The target was a DUF779 domain-containing protein from Betaproteobacteria, and the sequence used may represent just one domain of it. Its binding site was made mostly of loops, with a few strand and helix residues, and mixed hydrophobic side chains with acidic ones.

Target sequence: MEKRVMAAPEALDLLKVLKERYGPDLLFIQICGYCDHSSVYCYKVGEFMVSPQDVLIGRIDGVPYYVDASQHELFKRRQIIISVVKGDRSGDLSLEGTEGVIFRVSSHELSEEEFSKLDALDLQAA

Starting minibinder, 94 residues long: GLHLLEITKTLVLPNKKEKENRDKLQKLYNELNADVYAGGFPLYMAVKFKTGIGKVEISVFGPKSKKDLAKRVMEEASKRIEELKKELEEEAKQ

This is the structural model for those sequences.
Amino acid sequence: MEKRVMAAPEALDLLKVLKERYGPDLLFIQICGYCDHSSVYCYKVGEFMVSPQDVLIGRIDGVPYYVDASQHELFKRRQIIISVVKGDRSGDLSLEGTEGVIFRVSSHELSEEEFSKLDALDLQAA
Amino acid sequence: GLHLLEITKTLVLPNKKEKENRDKLQKLYNELNADVYAGGFPLYMAVKFKTGIGKVEISVFGPKSKKDLAKRVMEEASKRIEELKKELEEEAKQ
Repeated sequence: MEKRVMAAPEALDLLKVLKERYGPDLLFIQICGYCDHSSVYCYKVGEFMVSPQDVLIGRIDGVPYYVDASQHELFKRRQIIISVVKGDRSGDLSLEGTEGVIFRVSSHELSEEEFSKLDALDLQAA
Repeated sequence: GLHLLEITKTLVLPNKKEKENRDKLQKLYNELNADVYAGGFPLYMAVKFKTGIGKVEISVFGPKSKKDLAKRVMEEASKRIEELKKELEEEAKQ
């Protein structure tokens, strides 16, 4: 069955570099619902405050992926794919910011069949 | 494209008892989020805290058209953190 959040090979490679540099206790948080490319940030768990309203939607190589409460309804029926693009993000304090690259999020709507299977698996996992 | 606004402010906190201060800051953050959301905070806006040694960074995200609301939320967040800072300073005297 489909995962709610996945990473392209280059995003997995970048995440492994970040884990080696900063340790394994990282998180992703997706913020903003207006974007064609929603902003995703990578932080250390102890340095970023997850609110009770943020929604854990999956994990990438063991790293939890949160969606901010403001975006939850917009993305609840979508699969999320993380990739990497060239860019300067040093001012956003995202961990990849000094690497000359930016984590990029894209998404697509799940089919009714895909979404139904996802819901059943989520219930079993709970 | 996206018309994001990000307003960021950094406040200095006492760095003694960092773990206890972190827990209190987490509680404050949770309360602030509950209050602004209950008060009608727009669906596409967010307030986030990021901590460092002896500091907290406050960011308010949203569309550029909501700049004044973002500033008011930043002022409220700053006010609550300053109140916490005074409490932490008093506790450090004990």

The binder began with its first helix and second strand against a target loop running from Gly46 to Asp54. Each round altered the running best and was compared with it. All the structures and binding outcomes here were predicted by computer, and none was measured.

Round 1 changed binder Lys48 to Met, and computed binding went down. This second-strand lysine had rested against target Ile31 and Phe48 and formed salt bridges with Asp54 and Asp68. With methionine, the binder could not be placed reliably, suggesting that the starting arrangement needed a positive charge near those aspartates.

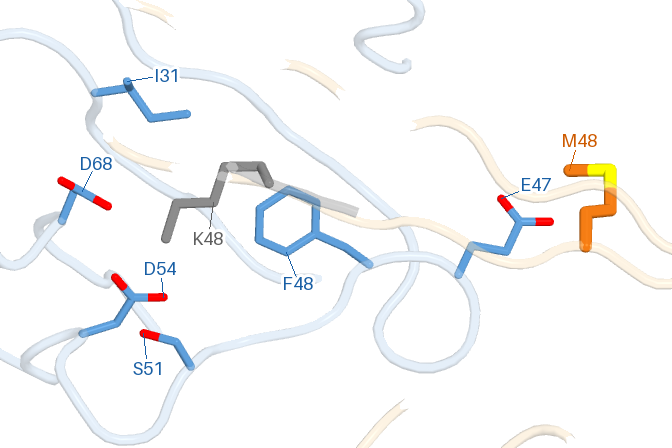
Binder Lys48 to Met, with the old side chain in gray, the new one in orange, and target residues including Ile31, Phe48, Asp54 and Asp68 in blue. Here and below, any dashes link polar atoms that lie close in one sampled model; a bond that most other predictions lack is treated as absent in the text.

Round 2 combined Tyr37 to Leu, Tyr44 to Ser and Met45 to Thr, a set the calculation disfavored. Binder Tyr37 had met target Gln53, Tyr44 had met Gly33 and Leu74, and Met45 had only grazed Asp68 and Ser70. No dependable pose emerged. Lost aromatic surface may have mattered, but no single change could be blamed.

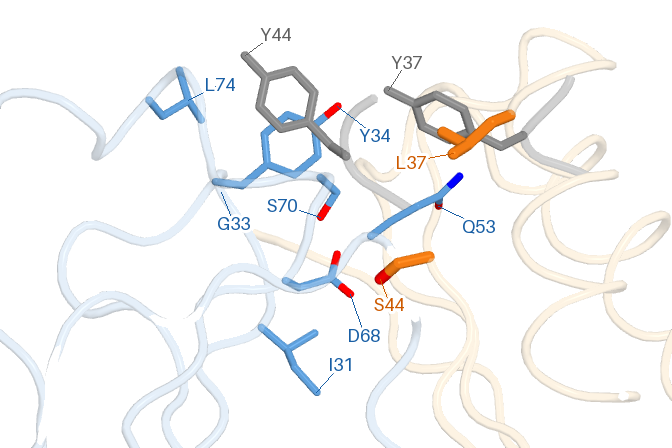
Tyr44 to Ser and Tyr37 to Leu, with target Gly33, Gln53, Ser70 and Leu74.

In round 3, Pro63 to Ala was predicted to weaken binding. The proline, in the binder's third strand, had no consistent contact with the target, yet the variant's placement became uncertain. The contacts did not explain this result.

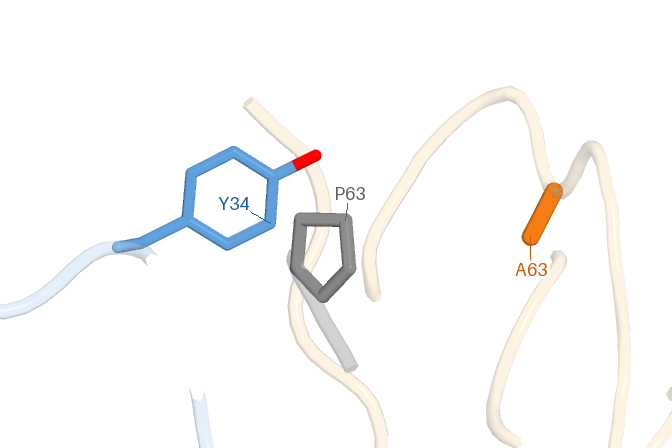
Pro63 to Ala, shown with target Tyr34.

Round 4 tried Thr51 to Asn, and computed binding fell. From a binder loop, the threonine had hydrogen-bonded to the backbone of target Gly46 and Glu47 and touched Met49. Asparagine left the complex poorly defined. It is also polar, but its different shape may have fitted this spot less well.

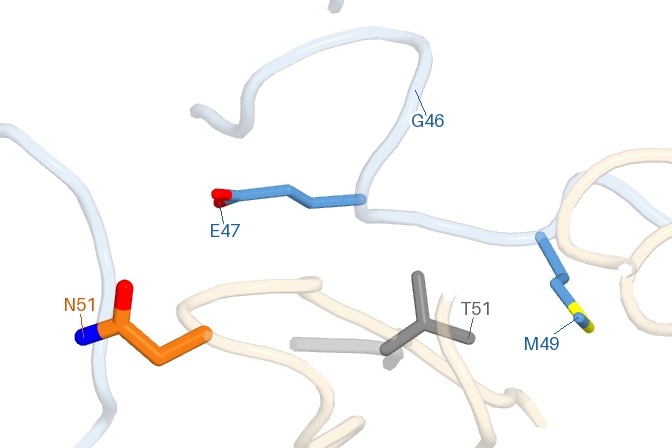
Thr51 to Asn beside target Gly46, Glu47 and Met49.

Round 5 changed Tyr44 to Arg, which was predicted to strengthen binding greatly. Where the tyrosine had touched target Gly33 and Leu74, the arginine lay against Ile31 and formed a salt bridge with Asp54. Its long hydrocarbon stem and charged tip plausibly suited this mixed patch.

The binder also shifted. Its Val47 gained a backbone hydrogen bond with target Met49, its Ala46 met Phe48, and its Asn33 hydrogen-bonded to Ser51. Meanwhile, binder Lys48 gave up target Ile31 and the salt bridges to Asp54 and Asp68. The Arg44 design became the running best.

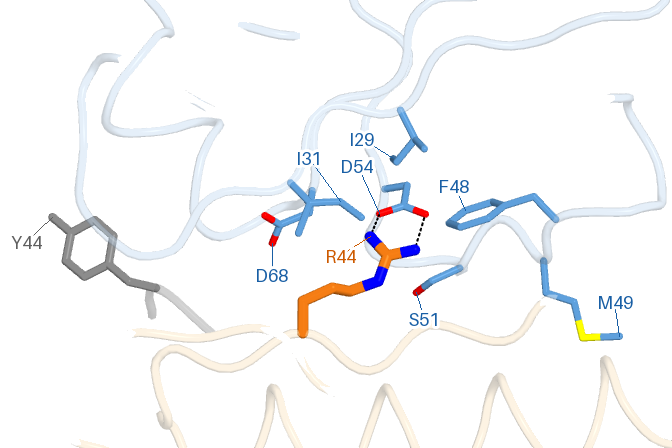
Tyr44 to Arg among target Ile31, Phe48, Asp54 and Asp68.

Round 6 brought together Tyr29 to Glu, Asn33 to Thr and Lys55 to Glu, and computed binding dropped sharply. On the binder's first helix, Tyr29 had covered target Met49 and Ser51, and Asn33 had hydrogen-bonded to Ser51. Lys55 had no regular partner. The variant found no convincing pose, perhaps because it disturbed the helix contacts while adding negative charge against an acidic site.

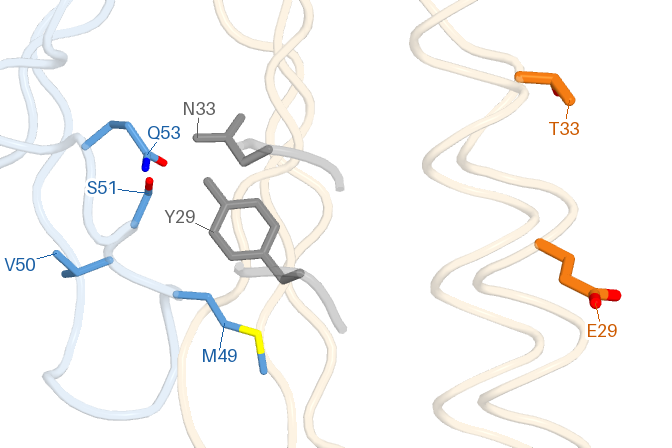
Tyr29 to Glu and Asn33 to Thr, with target Met49, Ser51 and Gln53.

The calculation strongly disfavored round 7's Arg22 to Glu, Phe49 to Ser and Thr51 to His. Binder Arg22 had bonded to the backbone of target Gly46 and touched Met49, while Phe49 and Thr51 had hydrogen-bonded to Glu47. The variant could not be docked with confidence. All the changes bore on the same target loop, and their effects could not be separated.

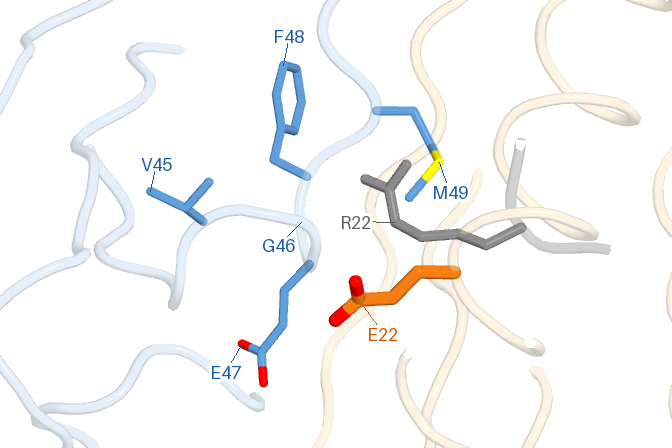
Arg22 to Glu, with the target stretch from Val45 to Met49.

Round 8 made Leu25 to Phe, Tyr29 to Lys and Phe61 to Ile, and predicted binding was much weaker. Binder Leu25 and Tyr29 had both leaned on target Met49, and Phe61 had lain against Ile31 and Tyr41. Reshaping these hydrophobic patches together may have spoiled their fit, as no reliable complex resulted.

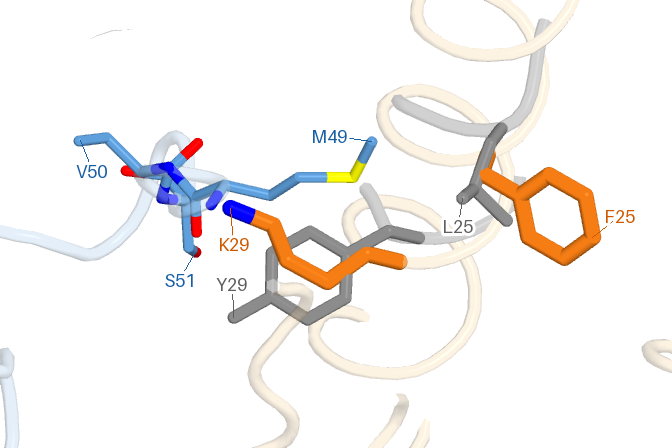
Tyr29 to Lys and Leu25 to Phe near target Met49, Val50 and Ser51.

Round 9 tested Tyr29 to Leu alone, and computed binding went down steeply. Leucine still reached target Met49 but no longer touched Ser51, and binder Asn33 lost its hydrogen bond to that serine. Hydrophobicity alone seemed insufficient here. The broad tyrosine ring probably helped seat the helix along the loop.

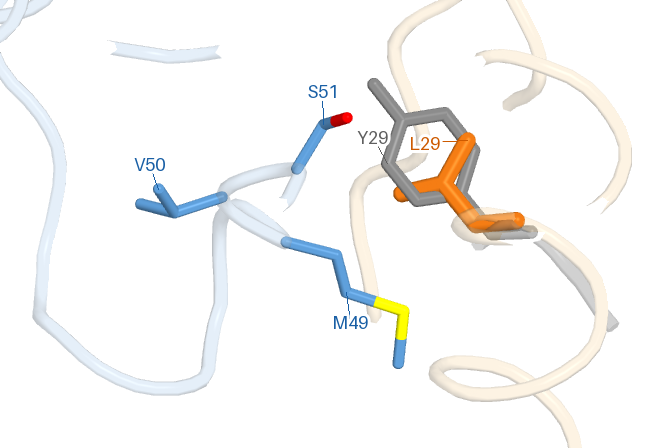
Tyr29 to Leu, with target Met49, Val50 and Ser51.

In round 10, Lys48 to Leu was favored by the calculation. Since the shift, the lysine had been touching target Tyr43 and Phe48 and hydrogen-bonding to the backbone of Asp92. Leucine gave up that bond, kept the aromatic neighbors and added target Glu47 and Leu93.

The contrast with round 1 was instructive. Removing the charge had been costly when this position formed salt bridges, but its new, more hydrophobic surroundings apparently suited a nonpolar side chain. Leu48 was carried forward alongside Arg44.

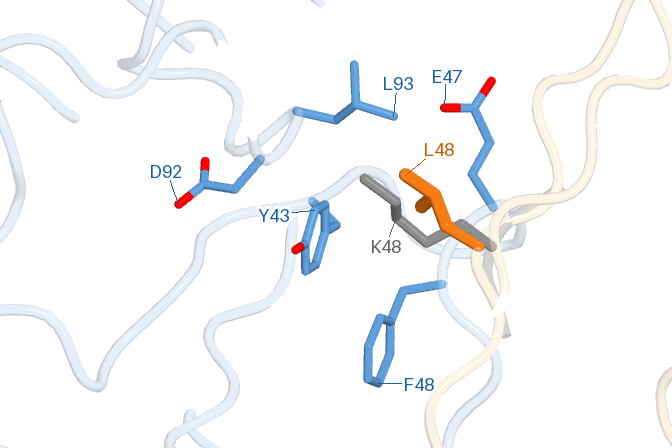
Lys48 to Leu among target Tyr43, Glu47, Phe48, Asp92 and Leu93.

Round 11 combined Leu2 to Asn, Arg22 to Leu and Leu48 to Ile, which was predicted to weaken binding severely. Binder Leu2 had touched target Tyr34, Arg22 had held Gly46 and Met49, and Leu48 had occupied the patch around Tyr43. None of the replacements kept a steady contact. The binder moved and also lost its Asn33 bond to target Ser51, so the damage could not be pinned on one change.

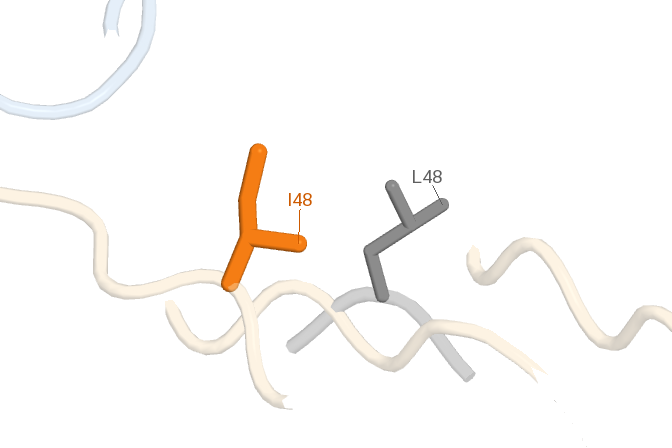
A close view of Leu48 to Ile in the binder.

Round 12 changed Phe49 to Pro, and computed binding fell a long way. This second-strand residue had shared a backbone hydrogen bond with target Glu47. Proline lacks a backbone amide hydrogen and fits poorly in strands, which likely explains why the variant had no clear pose.

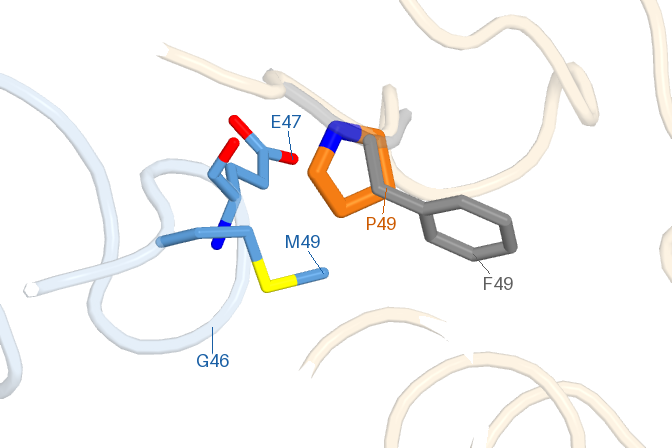
Phe49 to Pro beside target Gly46, Glu47 and Met49.

With Leu4 to Glu in round 13, predicted binding stayed about level. The first-strand leucine had touched target Cys35, whereas glutamate only brushed Cys32 and Tyr41. Binder Lys50 also lost a salt bridge with target Glu47. These contacts appeared dispensable, and the running best kept Leu4.

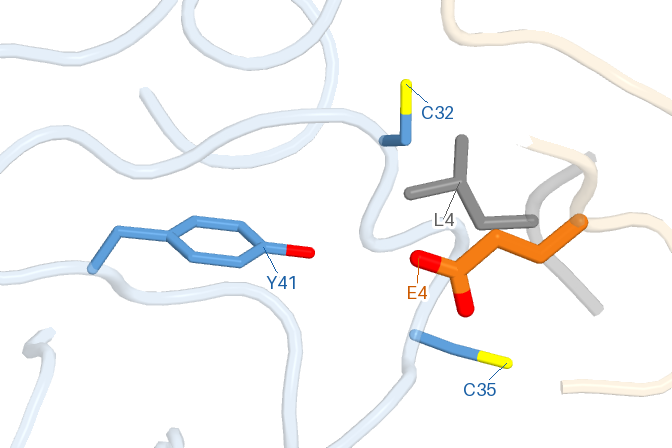
Leu4 to Glu, with target Cys32, Cys35 and Tyr41.

Round 14 introduced Gly1 to Ser, Gly54 to Asn and Ser59 to Ile, and computed binding went up. Binder positions 1 and 54 had no lasting target contact before or after. In the third strand, Ile59 reached target Leu93, which the serine had not. Elsewhere, binder Asn33 gained a hydrogen bond to target Gln53, while Leu4 left Cys35 and target Glu47 lost its salt bridge to Lys50 and its bond to the Thr51 backbone.

The added hydrophobic contact was a plausible cause, though it was never tested alone. All three changes entered the running best.

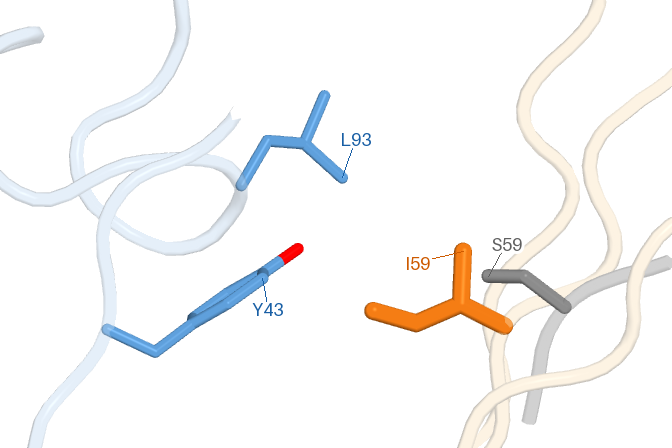
Ser59 to Ile, with target Tyr43 and Leu93.

Round 15's Phe61 to Lys was disfavored by the calculation. The ring had rested on target Ile31 and Tyr41, and lysine offered a hydrogen bond to Tyr41 instead. Binder Glu6 lost its own bond to that tyrosine, and Arg44 lost a salt bridge it had by then formed with target Asp68. The new polar contact apparently did not repay these losses.

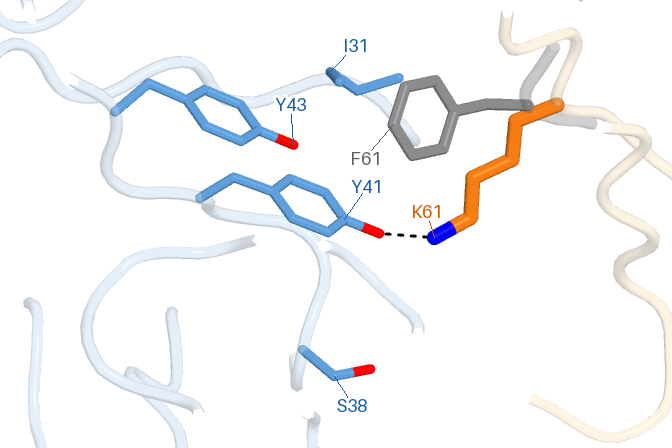
Phe61 to Lys among target Ile31, Ser38, Tyr41 and Tyr43.

Round 16 joined Phe61 to Lys with Ile53 to Glu and Ala70 to Leu, and predicted binding weakened. Lys61 hydrogen-bonded to target Ser39 and Tyr41, while binder positions 53 and 70 made no stable target contact in either form. As in the previous round, the result was consistent with a need for the ring against target Ile31.

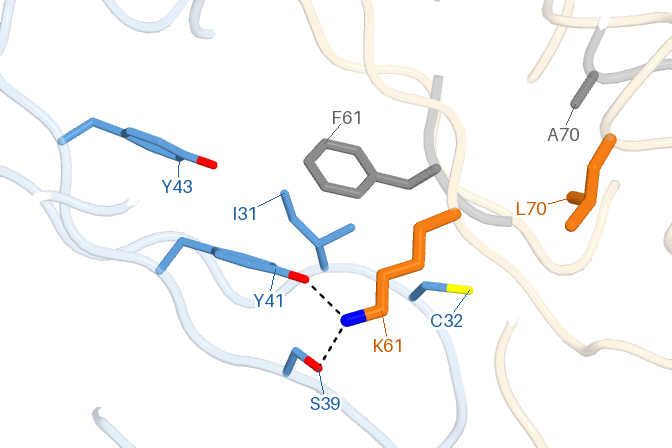
Phe61 to Lys and Ala70 to Leu, with target Ile31, Ser39 and Tyr41.

Round 17 changed Leu4 to Ala and left computed binding essentially unchanged. The leucine by then touched target Gly33, and alanine touched Tyr34 instead. Bulk seemed to matter little here, and the change was not kept.

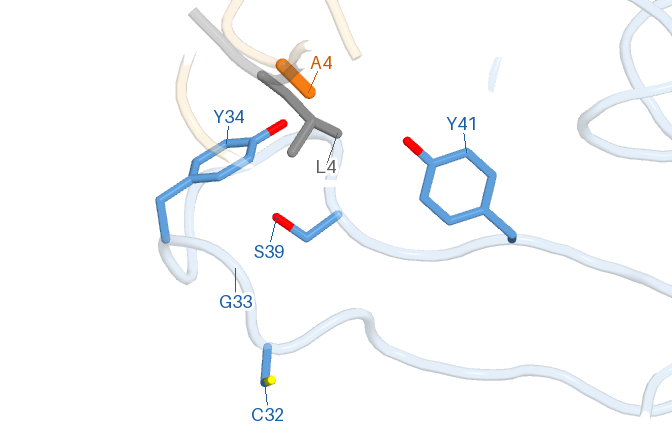
Leu4 to Ala near target Cys32, Gly33 and Tyr34.

In round 18, Leu4 to Ile was neither favored nor disfavored by the calculation. Isoleucine kept target Gly33 and added Ser39, while binder Tyr37 reached target Ser70 and Phe61 reached Leu93. The extra contacts brought no clear predicted benefit, so leucine stayed.

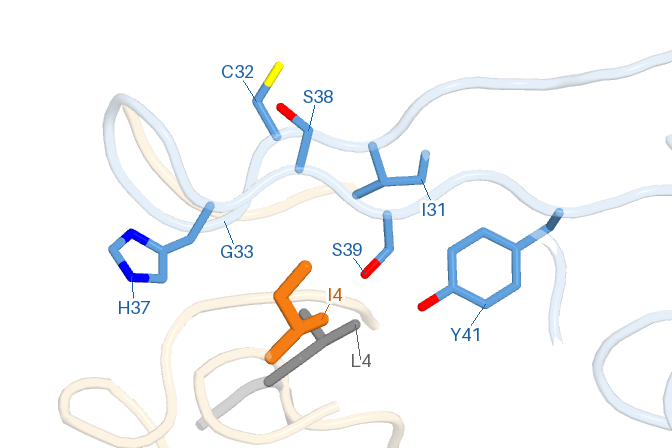
Leu4 to Ile, with target Gly33, Ser39 and Tyr41.

The best design overall was the one from round 14, carrying Gly1 to Ser, Tyr44 to Arg, Lys48 to Leu, Gly54 to Asn and Ser59 to Ile. It was predicted to bind far better than the start, with a confidently modelled interface.

Final sequence: SLHLLEITKTLVLPNKKEKENRDKLQKLYNELNADVYAGGFPLRMAVLFKTGINKVEIIVFGPKSKKDLAKRVMEEASKRIEELKKELEEEAKQ

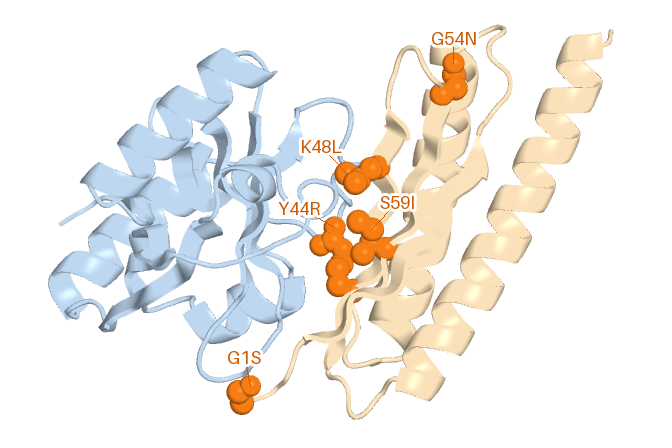
The whole final complex, with the target in pale blue, the binder in pale orange and the side chains that differ from the start as orange spheres.

For this target, the predictions favored a binder strand paired with the backbone of target Glu47 and Met49, here through binder Phe49 and Val47. On that strand, they favored arginine at position 44, reaching target Asp54 and Asp68, and, once that was in place, leucine at 48 against target Tyr43 and Phe48. The neighboring strand did best with an aromatic ring at 61 over target Ile31 and Tyr41, and possibly a hydrophobic side chain at 59 for Leu93. On the helix, the clearest preference was for tyrosine at 29, with binder Arg22, Leu25 and Asn33 helping to enclose target Met49 and Ser51.

Binder position 4 tolerated small, branched and acidic side chains alike. The predictions argued against putting proline in the pairing strand, swapping the ring at 29 for a smaller side chain or the ring at 61 for lysine, and leaving target Asp54 and Asp68 without a positive partner.